Engineer: What surface of the target does the binder cover?

Analyst: A mostly helical patch of an Aeromonas nucleoside 2-deoxyribosyltransferase, where alanines and methionines lie among charged side chains. The structures and binding outcomes here are all computer predictions, not measurements.

Engineer: The target sequence is MKKVFIVVPFNQLVDTQLPRYLVRELLLKREGSLVLNPAVLPLGLEESEYAKICMALLSIAQEVHFLPGWESDRVSRALHAMAQTGEQVIHLDGLVSVSASHVERGCYEQES

The starting antibody Fv, numbered sequentially along each chain, is VH: EVQLLESGGGLVQPGGSLRLSCAASGFTSSNSGLSWVRQAPGKGLEWVSAIDDGDGSTYYADSVKGRFTISRDNSKNTLYLQMNSLRAEDTAVYYCAKTIEFKMYWGQGTLVTVSS VL: DIQMTQSPSSLSASVGDRVTITCRASQSFSRVLNWYQQKPGKAPKLLIYATKKLQSGVPSRFSGSGSGTDFTLTISSLQPEDFATYYCQQQNWDFRATFGQGTKVEIK

In silico complex, binder last:
Amino acid sequence: MKKVFIVVPFNQLVDTQLPRYLVRELLLKREGSLVLNPAVLPLGLEESEYAKICMALLSIAQEVHFLPGWESDRVSRALHAMAQTGEQVIHLDGLVSVSASHVERGCYEQES
Amino acid sequence: EVQLLESGGGLVQPGGSLRLSCAASGFTSSNSGLSWVRQAPGKGLEWVSAIDDGDGSTYYADSVKGRFTISRDNSKNTLYLQMNSLRAEDTAVYYCAKTIEFKMYWGQGTLVTVSS
Amino acid sequence: DIQMTQSPSSLSASVGDRVTITCRASQSFSRVLNWYQQKPGKAPKLLIYATKKLQSGVPSRFSGSGSGTDFTLTISSLQPEDFATYYCQQQNWDFRATFGQGTKVEIK
């Protein structure tokens, strides 16, 4: 069963934003994935505590999904950068990429 | 492409102040930050301070909190370290560094000597 | 709060020897571990990033491995130019860094 981590930006842990991530989880479960979704964590965690949890979730995931708006949150930006150093398949909503660590695949994206 | 050039080191008496500068240029990404790392003579590397390029958040090692201030001037692409209340144990080579996607790039260092 | 402990603090070895330096983190959950070489009077030089990835221009005799809290730098066949001090470094997500105390490698 493929483990998929859904990145939920720290600044989107509010009632009006959480449904997008719960819906994404349902869709992924329908495809047979084991979903790691921090949207189900208790509200009120400090940013550093949230980051520690999310880094652990990333470390066990095979695939990581970013939805629009992740760029404005620094924990989400760090998770994106860390995923690019690992072997996770990175899904940017509407795009799929392989992390730069896969030299044997010959796929190199991102510059600037 | 990442280029870092420190300046401002020198000899200063205990209790004195000094401001280090670092001209920083080159590649930037969505996850980058600037920092100072120091090395006392004959000793290991010690992280001193960092500033997040994204939101400007700053962080300090306990050994320098309250005495040192990191800042940057985006119009000049320059990183600063204001060092106040200097002590003999602050004597070190100070390196400017830039972290881009978890890789740290180093300048050549500038020597600060705190001595009577 | 993360402490990095290197072992050994120093070693002497002959040209051609296999050298292993270990680094232990006080906490797990980060996979971003870098290795540096520093020669006297010079800035540190990146050898290995992200635990095992070889930096461009670094000889293939250098390799990195590890997971969790235990990490290793290996030099498969020590060369005279490898006399240096080696540091491990954990890079935190918020740009704090923690360095090991260093391992001095002396060539007999």
């Amino acid at each position: 069963m493929k483990k998929v981590f859904i990145v939920v930006p720290f600044n989107q842990l509010v009632d009006t934003q959480l449904p997008r991530y719960l819906v994404r989880e349902l869709l992924l479960k329908r495809e047979g994935s084991l979903v790691l979704n921090p949207a189900v964590l208790p509200l009120g965690l400090e940013e550093s505590e949230y980051a520690k949890i999310c880094m652990a979730l990333l470390s066990i995931a095979q695939e990581v999904h970013f939805l629009p708006g992740w760029e404005s949150d620094r924990v989400s930006r760090a998770l994106h950068a860390m995923a690019q150093t690992g072997e996770q398949v990175i899904h940017l909503d509407g795009l799929v990429s392989v992390s730069a660590s896969h030299v044997e695949r010959g796929c190199y994206e991102q510059e600037s | 492409e990442v280029q870092l050039l420190e300046s401002g080191g020198g000899l200063v008496q205990p209790g004195g102040s000094l401001r280090l500068s670092c001209a920083a240029s080159g590649f930037t990404s969505s996850n980058s930050g600037l920092s100072w790392v120091r090395q006392a003579p004959g000793k290991g590397l010690e992280w001193v301070s960092a500033i997040d390029d994204g939101d400007g958040s700053t962080y300090y090692a306990d050994s320098v909190k309250g005495r040192f201030t990191i800042s940057r001037d985006n119009s000049k692409n320059t990183l600063y370290l204001q060092m106040n209340s200097l002590r003999a144990e602050d004597t070190a080579v100070y390196y400017c560094a830039k972290t881009i996607e978890f890789k740290m790039y180093w300048g050549q260092g500038t020597l600060v000597t705190v001595s009577s | 709060d993360i402490q990095m402990t290197q072992s050994p603090s120093s070693l002497s070895a002959s040209v051609g020897d296999r050298v292993t330096i270990t680094c232990r983190a006080s906490q797990s959950f980060s996979r971003v571990l870098n290795w540096y070489q520093q020669k006297p009077g010079k800035a540190p030089k990146l050898l290995i990033y992200a635990t095992k990835k070889l930096q461009s221009g670094v000889p293939s005799r250098f390799s990195g491995s590890g997971s969790g809290t235990d990490f290793t730098l290996t030099i498969s066949s020590l060369q005279p130019e490898d006399f240096a001090t080696y540091y491990c470094q954990q890079q935190n997500w918020d740009f704090r860094a923690t360095f090991g105390q260093g391992t001095k490698v002396e060539i007999k």

Are heavy-chain p.Asp55Asn and p.Tyr59Trp a predicted upgrade for binding?

Analyst: No, a large downgrade. In CDR-H2, Asp55 forms a salt bridge with target Arg74 and Tyr59 hydrogen-bonds to it. The variant has no reliable pose, perhaps because it gives up both the charge and the hydroxyl that suit arginine.

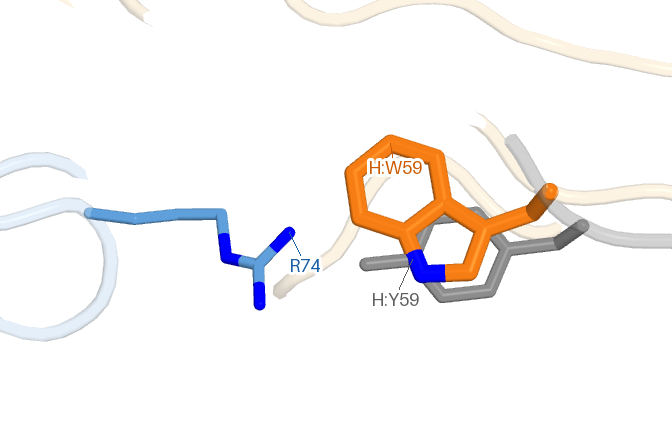
Heavy-chain p.Tyr59Trp near target Arg74, with the old side chain gray, the new one orange and target residues blue. In every panel, a dashed line is a polar contact in that particular model; only those that persist from model to model count as bonds in the text.

Engineer: Summarise the predicted binding consequence of heavy-chain p.Asp52Phe with p.Ser57Asp.

Analyst: Reduced binding. Phe52 trades a salt bridge with target Arg74 for simple contact. Asp57 turns serine's hydrogen bond to that arginine into a salt bridge, but sits near target Glu47, so repulsion may undercut the relocated charge.

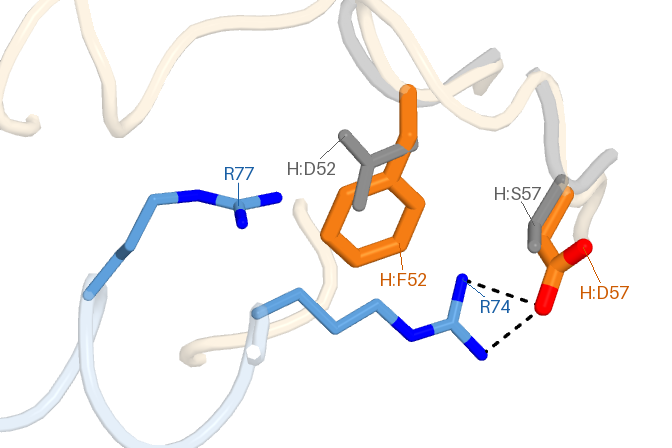
Heavy-chain p.Asp52Phe and p.Ser57Asp with target Arg74 and Arg77.

Engineer: With light-chain p.Val32Tyr and p.Trp93Leu, is the modelled binder less sticky?

Analyst: Yes, much less, and its placement is uncertain. Originally, Val32 in CDR-L1 touches target Met82, while Trp93 in CDR-L3 spans target Glu47, Ala51, Met55, Arg74, Val75 and Ala78. Leucine may be too small to cover that surface.

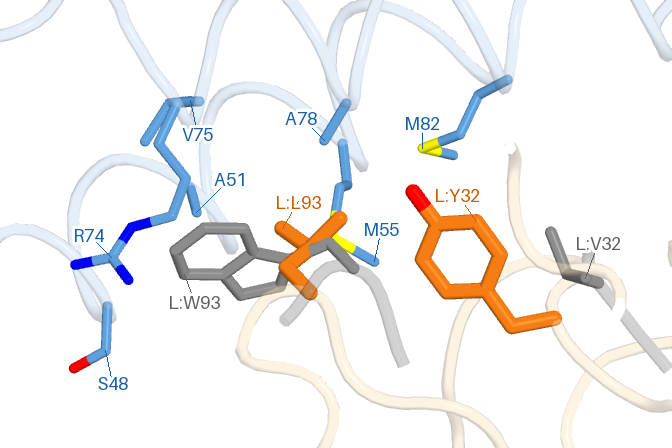
Light-chain p.Trp93Leu and p.Val32Tyr with target Met55, Arg74 and Met82.

Engineer: Is heavy-chain p.Gly54Asp with light-chain p.Trp93Leu expected to enhance or reduce affinity?

Analyst: Expected to reduce it sharply, again without a dependable pose. Gly54 only grazes target Arg77 to begin with. Losing the broad tryptophan ring is the shared suspect, though that substitution is not tested alone.

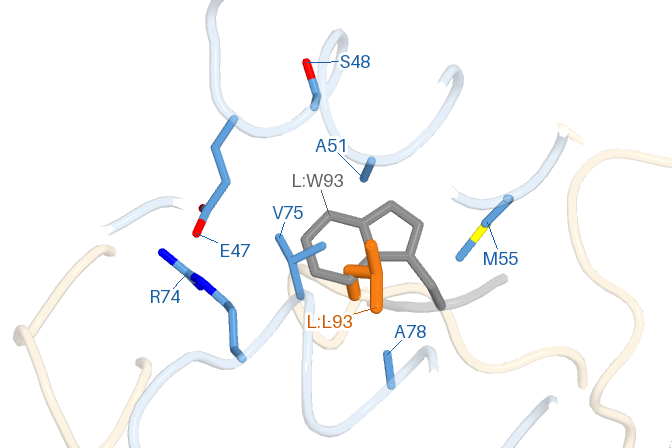
Light-chain p.Trp93Leu with target Ala51, Met55 and Val75.

Engineer: Do heavy-chain p.Asn31Ser and p.Glu101Tyr rate as an upgrade?

Analyst: No, a predicted downgrade. Asn31 in CDR-H1 rests against target Arg77 and Ala81, which the shorter serine merely brushes. Tyr101 in CDR-H3 keeps the Ala81 contact and adds target Gln84, while heavy-chain Asp55 gains a salt bridge to Arg77. Those gains apparently fall short.

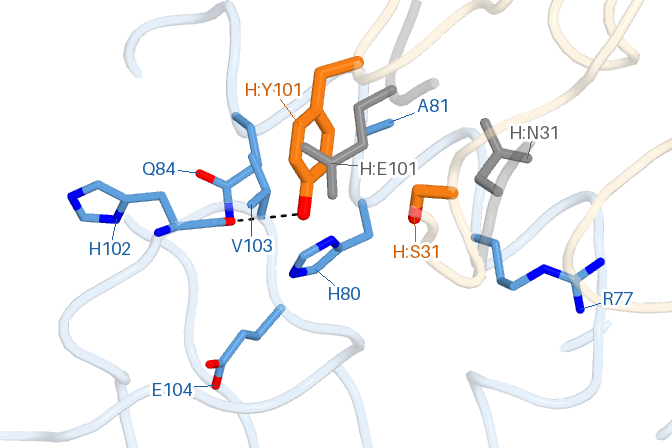
Heavy-chain p.Glu101Tyr and p.Asn31Ser with target Arg77, Ala81 and Gln84.

Engineer: Summarise the modelled effect of heavy-chain p.Phe27Trp with light-chain p.Val32Tyr.

Analyst: Reduced binding. Neither residue at 27 steadily contacts the target. Tyr32 keeps valine's contact with target Met82 and adds hydrogen bonds to its backbone and to target Thr85, so the contacts don't explain the loss.

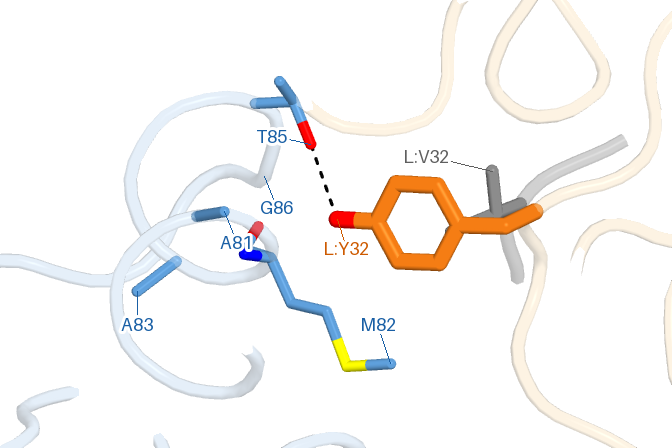
Light-chain p.Val32Tyr with target Met82 and Thr85.

Engineer: Do heavy-chain p.Phe27Tyr and p.Glu101Tyr lower predicted stickiness?

Analyst: Yes, greatly. Position 27 still makes no lasting contact, and Tyr101 again adds target Gln84 to Ala81. Bulk or lost charge at 101 could be costly, as could an indirect effect of 27 on its loop.

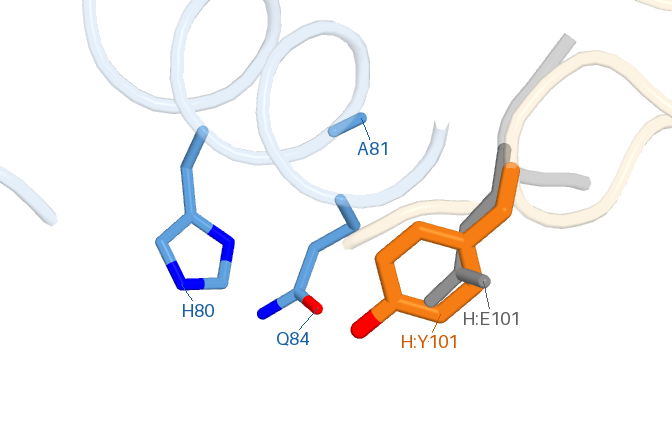
Heavy-chain p.Glu101Tyr with target His80, Ala81 and Gln84.

Engineer: Should heavy-chain p.Phe102Tyr with light-chain p.Ser30Phe enhance or reduce affinity?

Analyst: It is expected to enhance it, and this becomes the parent sequence. Phe102 lies against target Ala78, Ala81 and Met82; tyrosine keeps the latter contacts and hydrogen-bonds to the Ala78 backbone. Light-chain Phe30 reaches target Met55 and Ser59, where serine has no steady contact. Either substitution could be responsible.

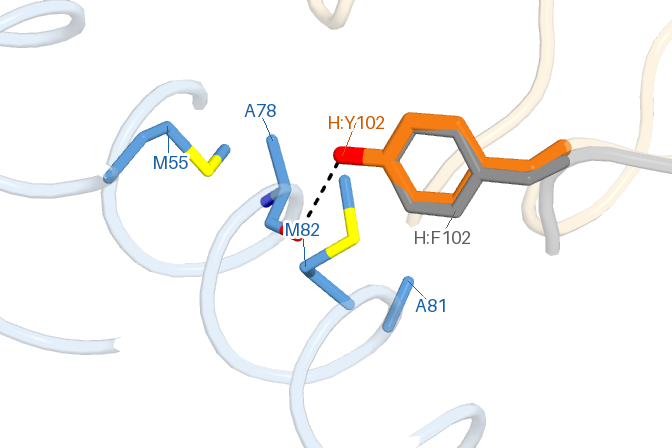
Heavy-chain p.Phe102Tyr with target Ala78, Ala81 and Met82.

Engineer: Are heavy-chain p.Gly54Lys and p.Tyr102Phe an upgrade over that parent sequence?

Analyst: No, a predicted sideways move, so they are not kept. Lys54 makes fuller contact with target Arg77 than glycine, while Phe102 exchanges the hydrogen bond to target Ala78 for nonpolar contact. The hydroxyl may matter little, or lysine may compensate.

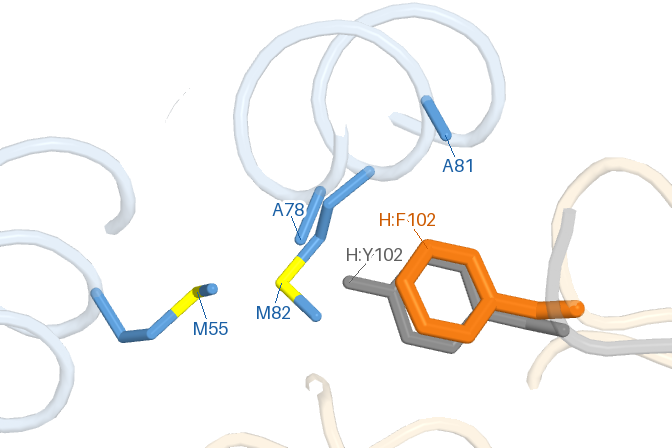
Heavy-chain p.Tyr102Phe with target Ala78, Ala81 and Met82.

Engineer: Summarise predicted binding for heavy-chain p.Ser30Gly with p.Asn31Ile.

Analyst: Greatly reduced, with no trustworthy pose. In the parent sequence, Ser30 makes a backbone hydrogen bond with target Arg77, and Asn31 leans on Arg77 and Ala81. Flexible glycine beside branched, nonpolar isoleucine might unsettle that arrangement.

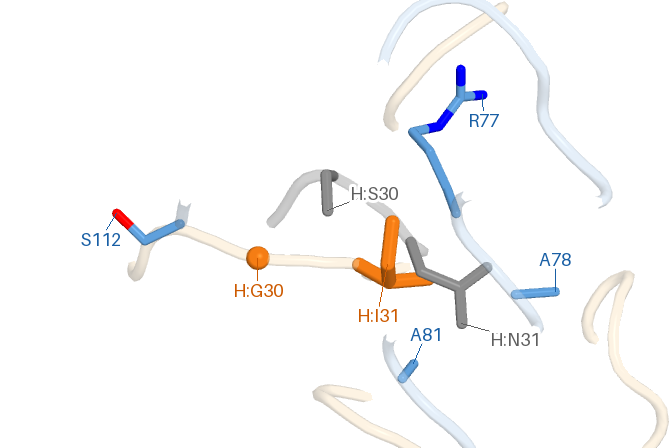
Heavy-chain p.Asn31Ile and p.Ser30Gly with target Arg77 and Ala81.

Engineer: With heavy-chain p.Tyr102Glu and light-chain p.Ala50Val, does the modelled binder become less sticky?

Analyst: Yes, far less, and it cannot be placed reliably. Glutamate would put a charge where the ring meets nonpolar target Ala81 and Met82, plausibly a poor match. Ala50 in CDR-L2 skims target Thr85, where valine might crowd.

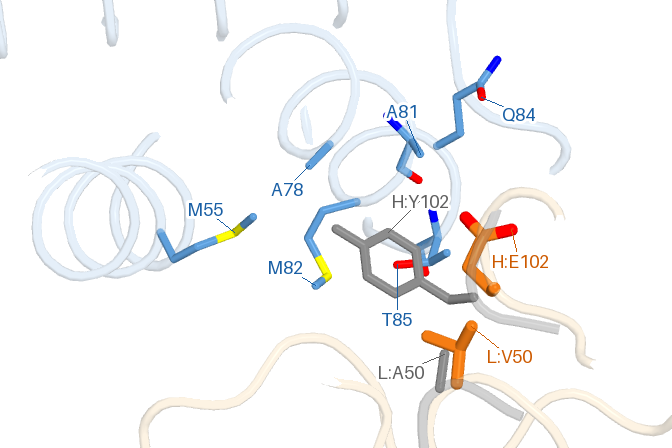
Heavy-chain p.Tyr102Glu and light-chain p.Ala50Val, laid onto the parent sequence's pose, with target Met82 and Thr85.

Engineer: Is heavy-chain p.Ser30Val with light-chain p.Trp93Tyr expected to enhance or reduce affinity?

Analyst: Expected to do neither, so the parent sequence stays. The pose shifts: Val30 loses the hydrogen bond but touches target Trp70, Glu71 and Arg77, and heavy-chain Asp55 gains a salt bridge to Arg77. Tyr93 gives up target Met55 and Ala78, adds Ser48 and hydrogen-bonds to Glu47. Another aromatic ring seems workable here.

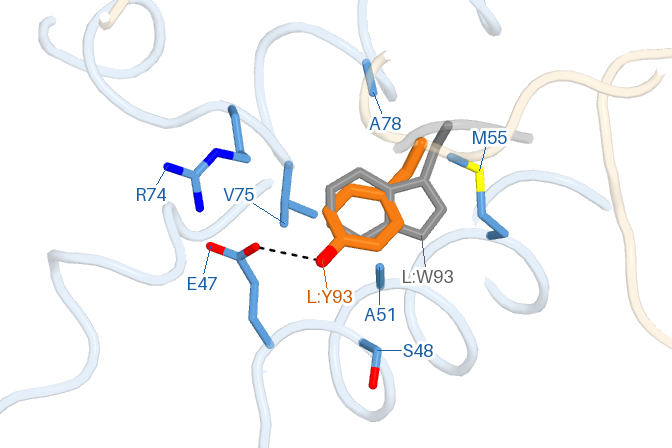
Light-chain p.Trp93Tyr with target Glu47, Ala51 and Arg74.

Engineer: Are heavy-chain p.Ser30Arg and p.Tyr102Val a predicted upgrade?

Analyst: No, a sideways move, also not kept. Arg30 retains the backbone bond with target Arg77 and adds a salt bridge to target Glu71. Val102 touches target Ala81 and Thr85, leaving Ala78 and Met82. Light-chain Phe30 loses target Met55, and light-chain Lys53 its hydrogen bond to Thr85. Gains and losses may cancel.

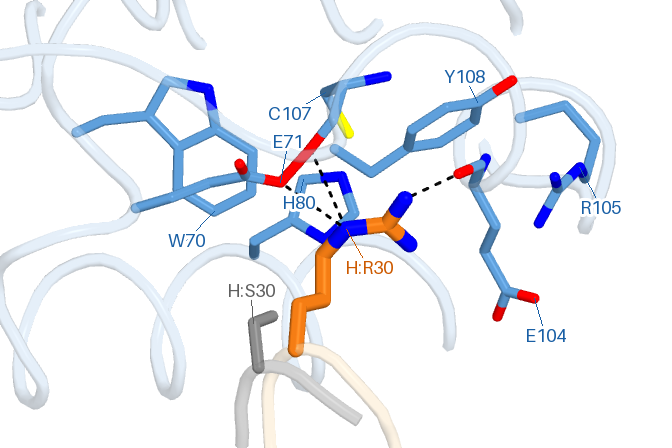
Heavy-chain p.Ser30Arg with target Trp70 and Glu71.

Engineer: Summarise the computed consequence of light-chain p.Phe30Leu with p.Val32Tyr.

Analyst: Much weaker predicted binding, in a shifted pose. Leu30 keeps target Met55 and swaps Ser59 for Ala78, Leu79 and Met82, while Tyr32 has no stable contact. Heavy-chain Asp55 switches its salt bridge from target Arg74 to Arg77, and heavy-chain Asn31 and Glu101 leave target Ala81. The new contacts apparently cannot replace the old.

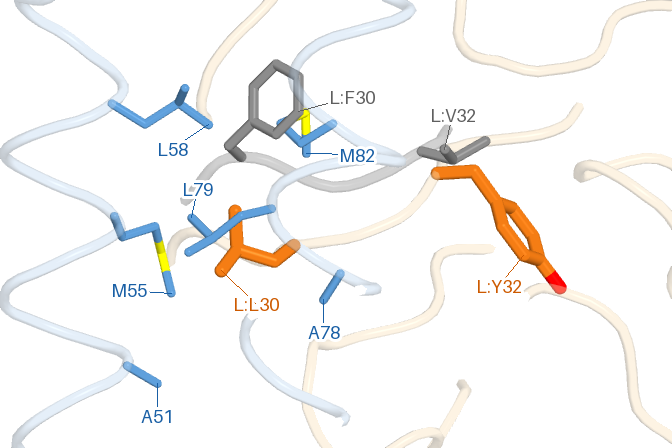
Light-chain p.Phe30Leu and p.Val32Tyr, with the old binder laid onto the new pose, near target Met55 and Met82.

Engineer: Do heavy-chain p.Ser30Glu and p.Tyr102Leu make the modelled binder less sticky?

Analyst: Yes, much less. Glu30 loses the bond with target Arg77, hardly reaching it despite their opposite charges. Leu102 keeps target Ala81 and Met82 but cannot hydrogen-bond to Ala78. The pose moves, and heavy-chain Asn31 and Glu101 again leave Ala81, which may contribute.

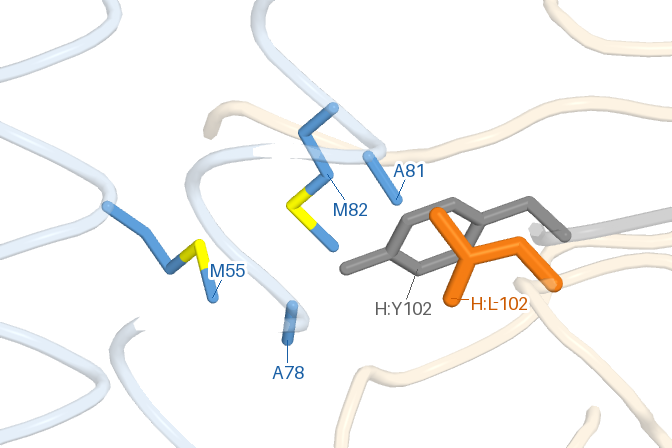
Heavy-chain p.Tyr102Leu with target Ala78, Ala81 and Met82.

Engineer: Is heavy-chain p.Glu101Asp with light-chain p.Phe30Ala expected to enhance or reduce affinity?

Analyst: Expected to enhance it, making this the parent sequence. The shorter Asp101 keeps the charge and the contact with target Ala81. Ala30 leaves target Met55 and only skims Ser59, while light-chain Lys52 regains the starting design's salt bridge to target Glu87. Smaller side chains may let the loops settle better, though neither is isolated.

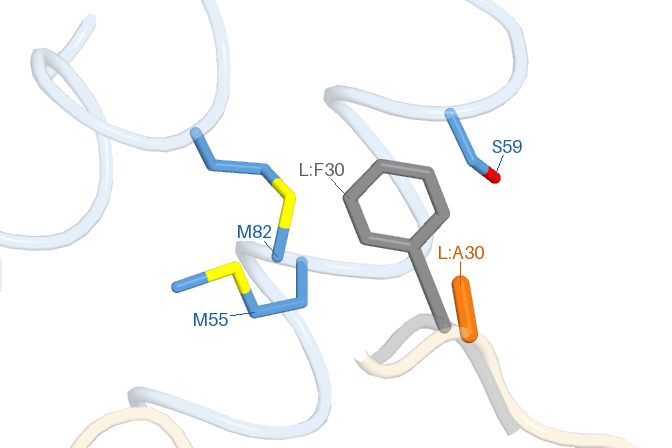
Light-chain p.Phe30Ala with target Met55 and Ser59.

Engineer: Are heavy-chain p.Ser30Val and p.Asn31Phe an upgrade over this parent sequence?

Analyst: No, a predicted downgrade. Val30 keeps the backbone bond with target Arg77 and adds Trp70, while Phe31 adds target Ala78 to Arg77 and Ala81. Heavy-chain Ser57 gains a hydrogen bond to target Arg74, but heavy-chain Asp52 loses its salt bridge there and Asp55 its close packing, possibly the greater cost.

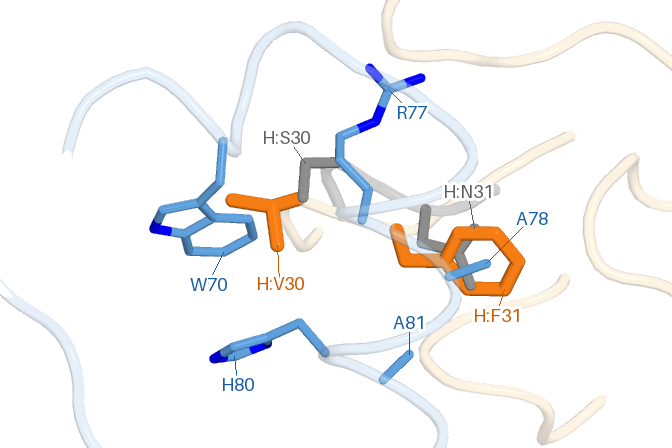
Heavy-chain p.Asn31Phe and p.Ser30Val with target Trp70, Arg77 and Ala81.

Engineer: Which design is best overall?

Analyst: The one carrying heavy-chain p.Glu101Asp and p.Phe102Tyr with light-chain p.Ser30Ala. Its predicted binding is far better than the starting design's, with moderate confidence in the interface.

Its sequence is VH: EVQLLESGGGLVQPGGSLRLSCAASGFTSSNSGLSWVRQAPGKGLEWVSAIDDGDGSTYYADSVKGRFTISRDNSKNTLYLQMNSLRAEDTAVYYCAKTIDYKMYWGQGTLVTVSS VL: DIQMTQSPSSLSASVGDRVTITCRASQSFARVLNWYQQKPGKAPKLLIYATKKLQSGVPSRFSGSGSGTDFTLTISSLQPEDFATYYCQQQNWDFRATFGQGTKVEIK

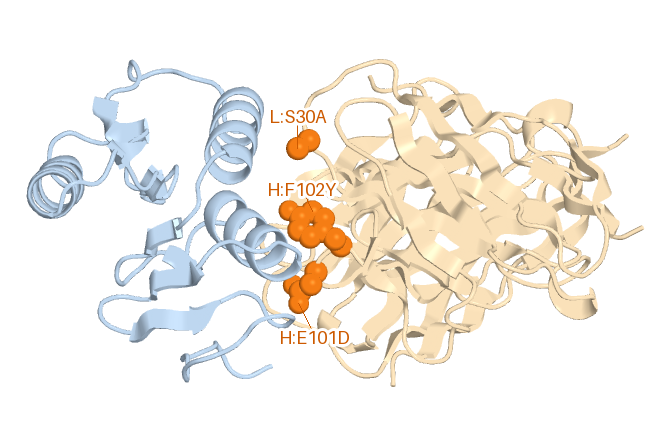
The final complex, with the target pale blue, the binder pale orange and side chains that differ from the start as orange spheres.

Engineer: What does this target want from a binder?

Analyst: The predictions favor acidic heavy-chain Asp52 and Asp55, with the Tyr59 hydroxyl, around target Arg74. They favor an aromatic ring at light-chain 93 across target Ala51 and Val75, and tyrosine or phenylalanine at heavy-chain 102 against target Ala81 and Met82, although valine holds level alongside heavy-chain Arg30. Heavy-chain Asn31 and a short acid at 101 flank Ala81. On the light chain, compact Val32 meets Met82, Lys52 and Lys53 engage target Glu87 and Thr85, and position 30 can stay small.

They disfavor variants that replace heavy-chain Asn31 or those aspartates, or that carry heavy-chain Tyr101, Glu102 or Leu102, or light-chain Tyr32 or Leu93. Every substitution comes paired, so individual blame remains an inference, but extra contacts alone do not reliably improve predicted binding.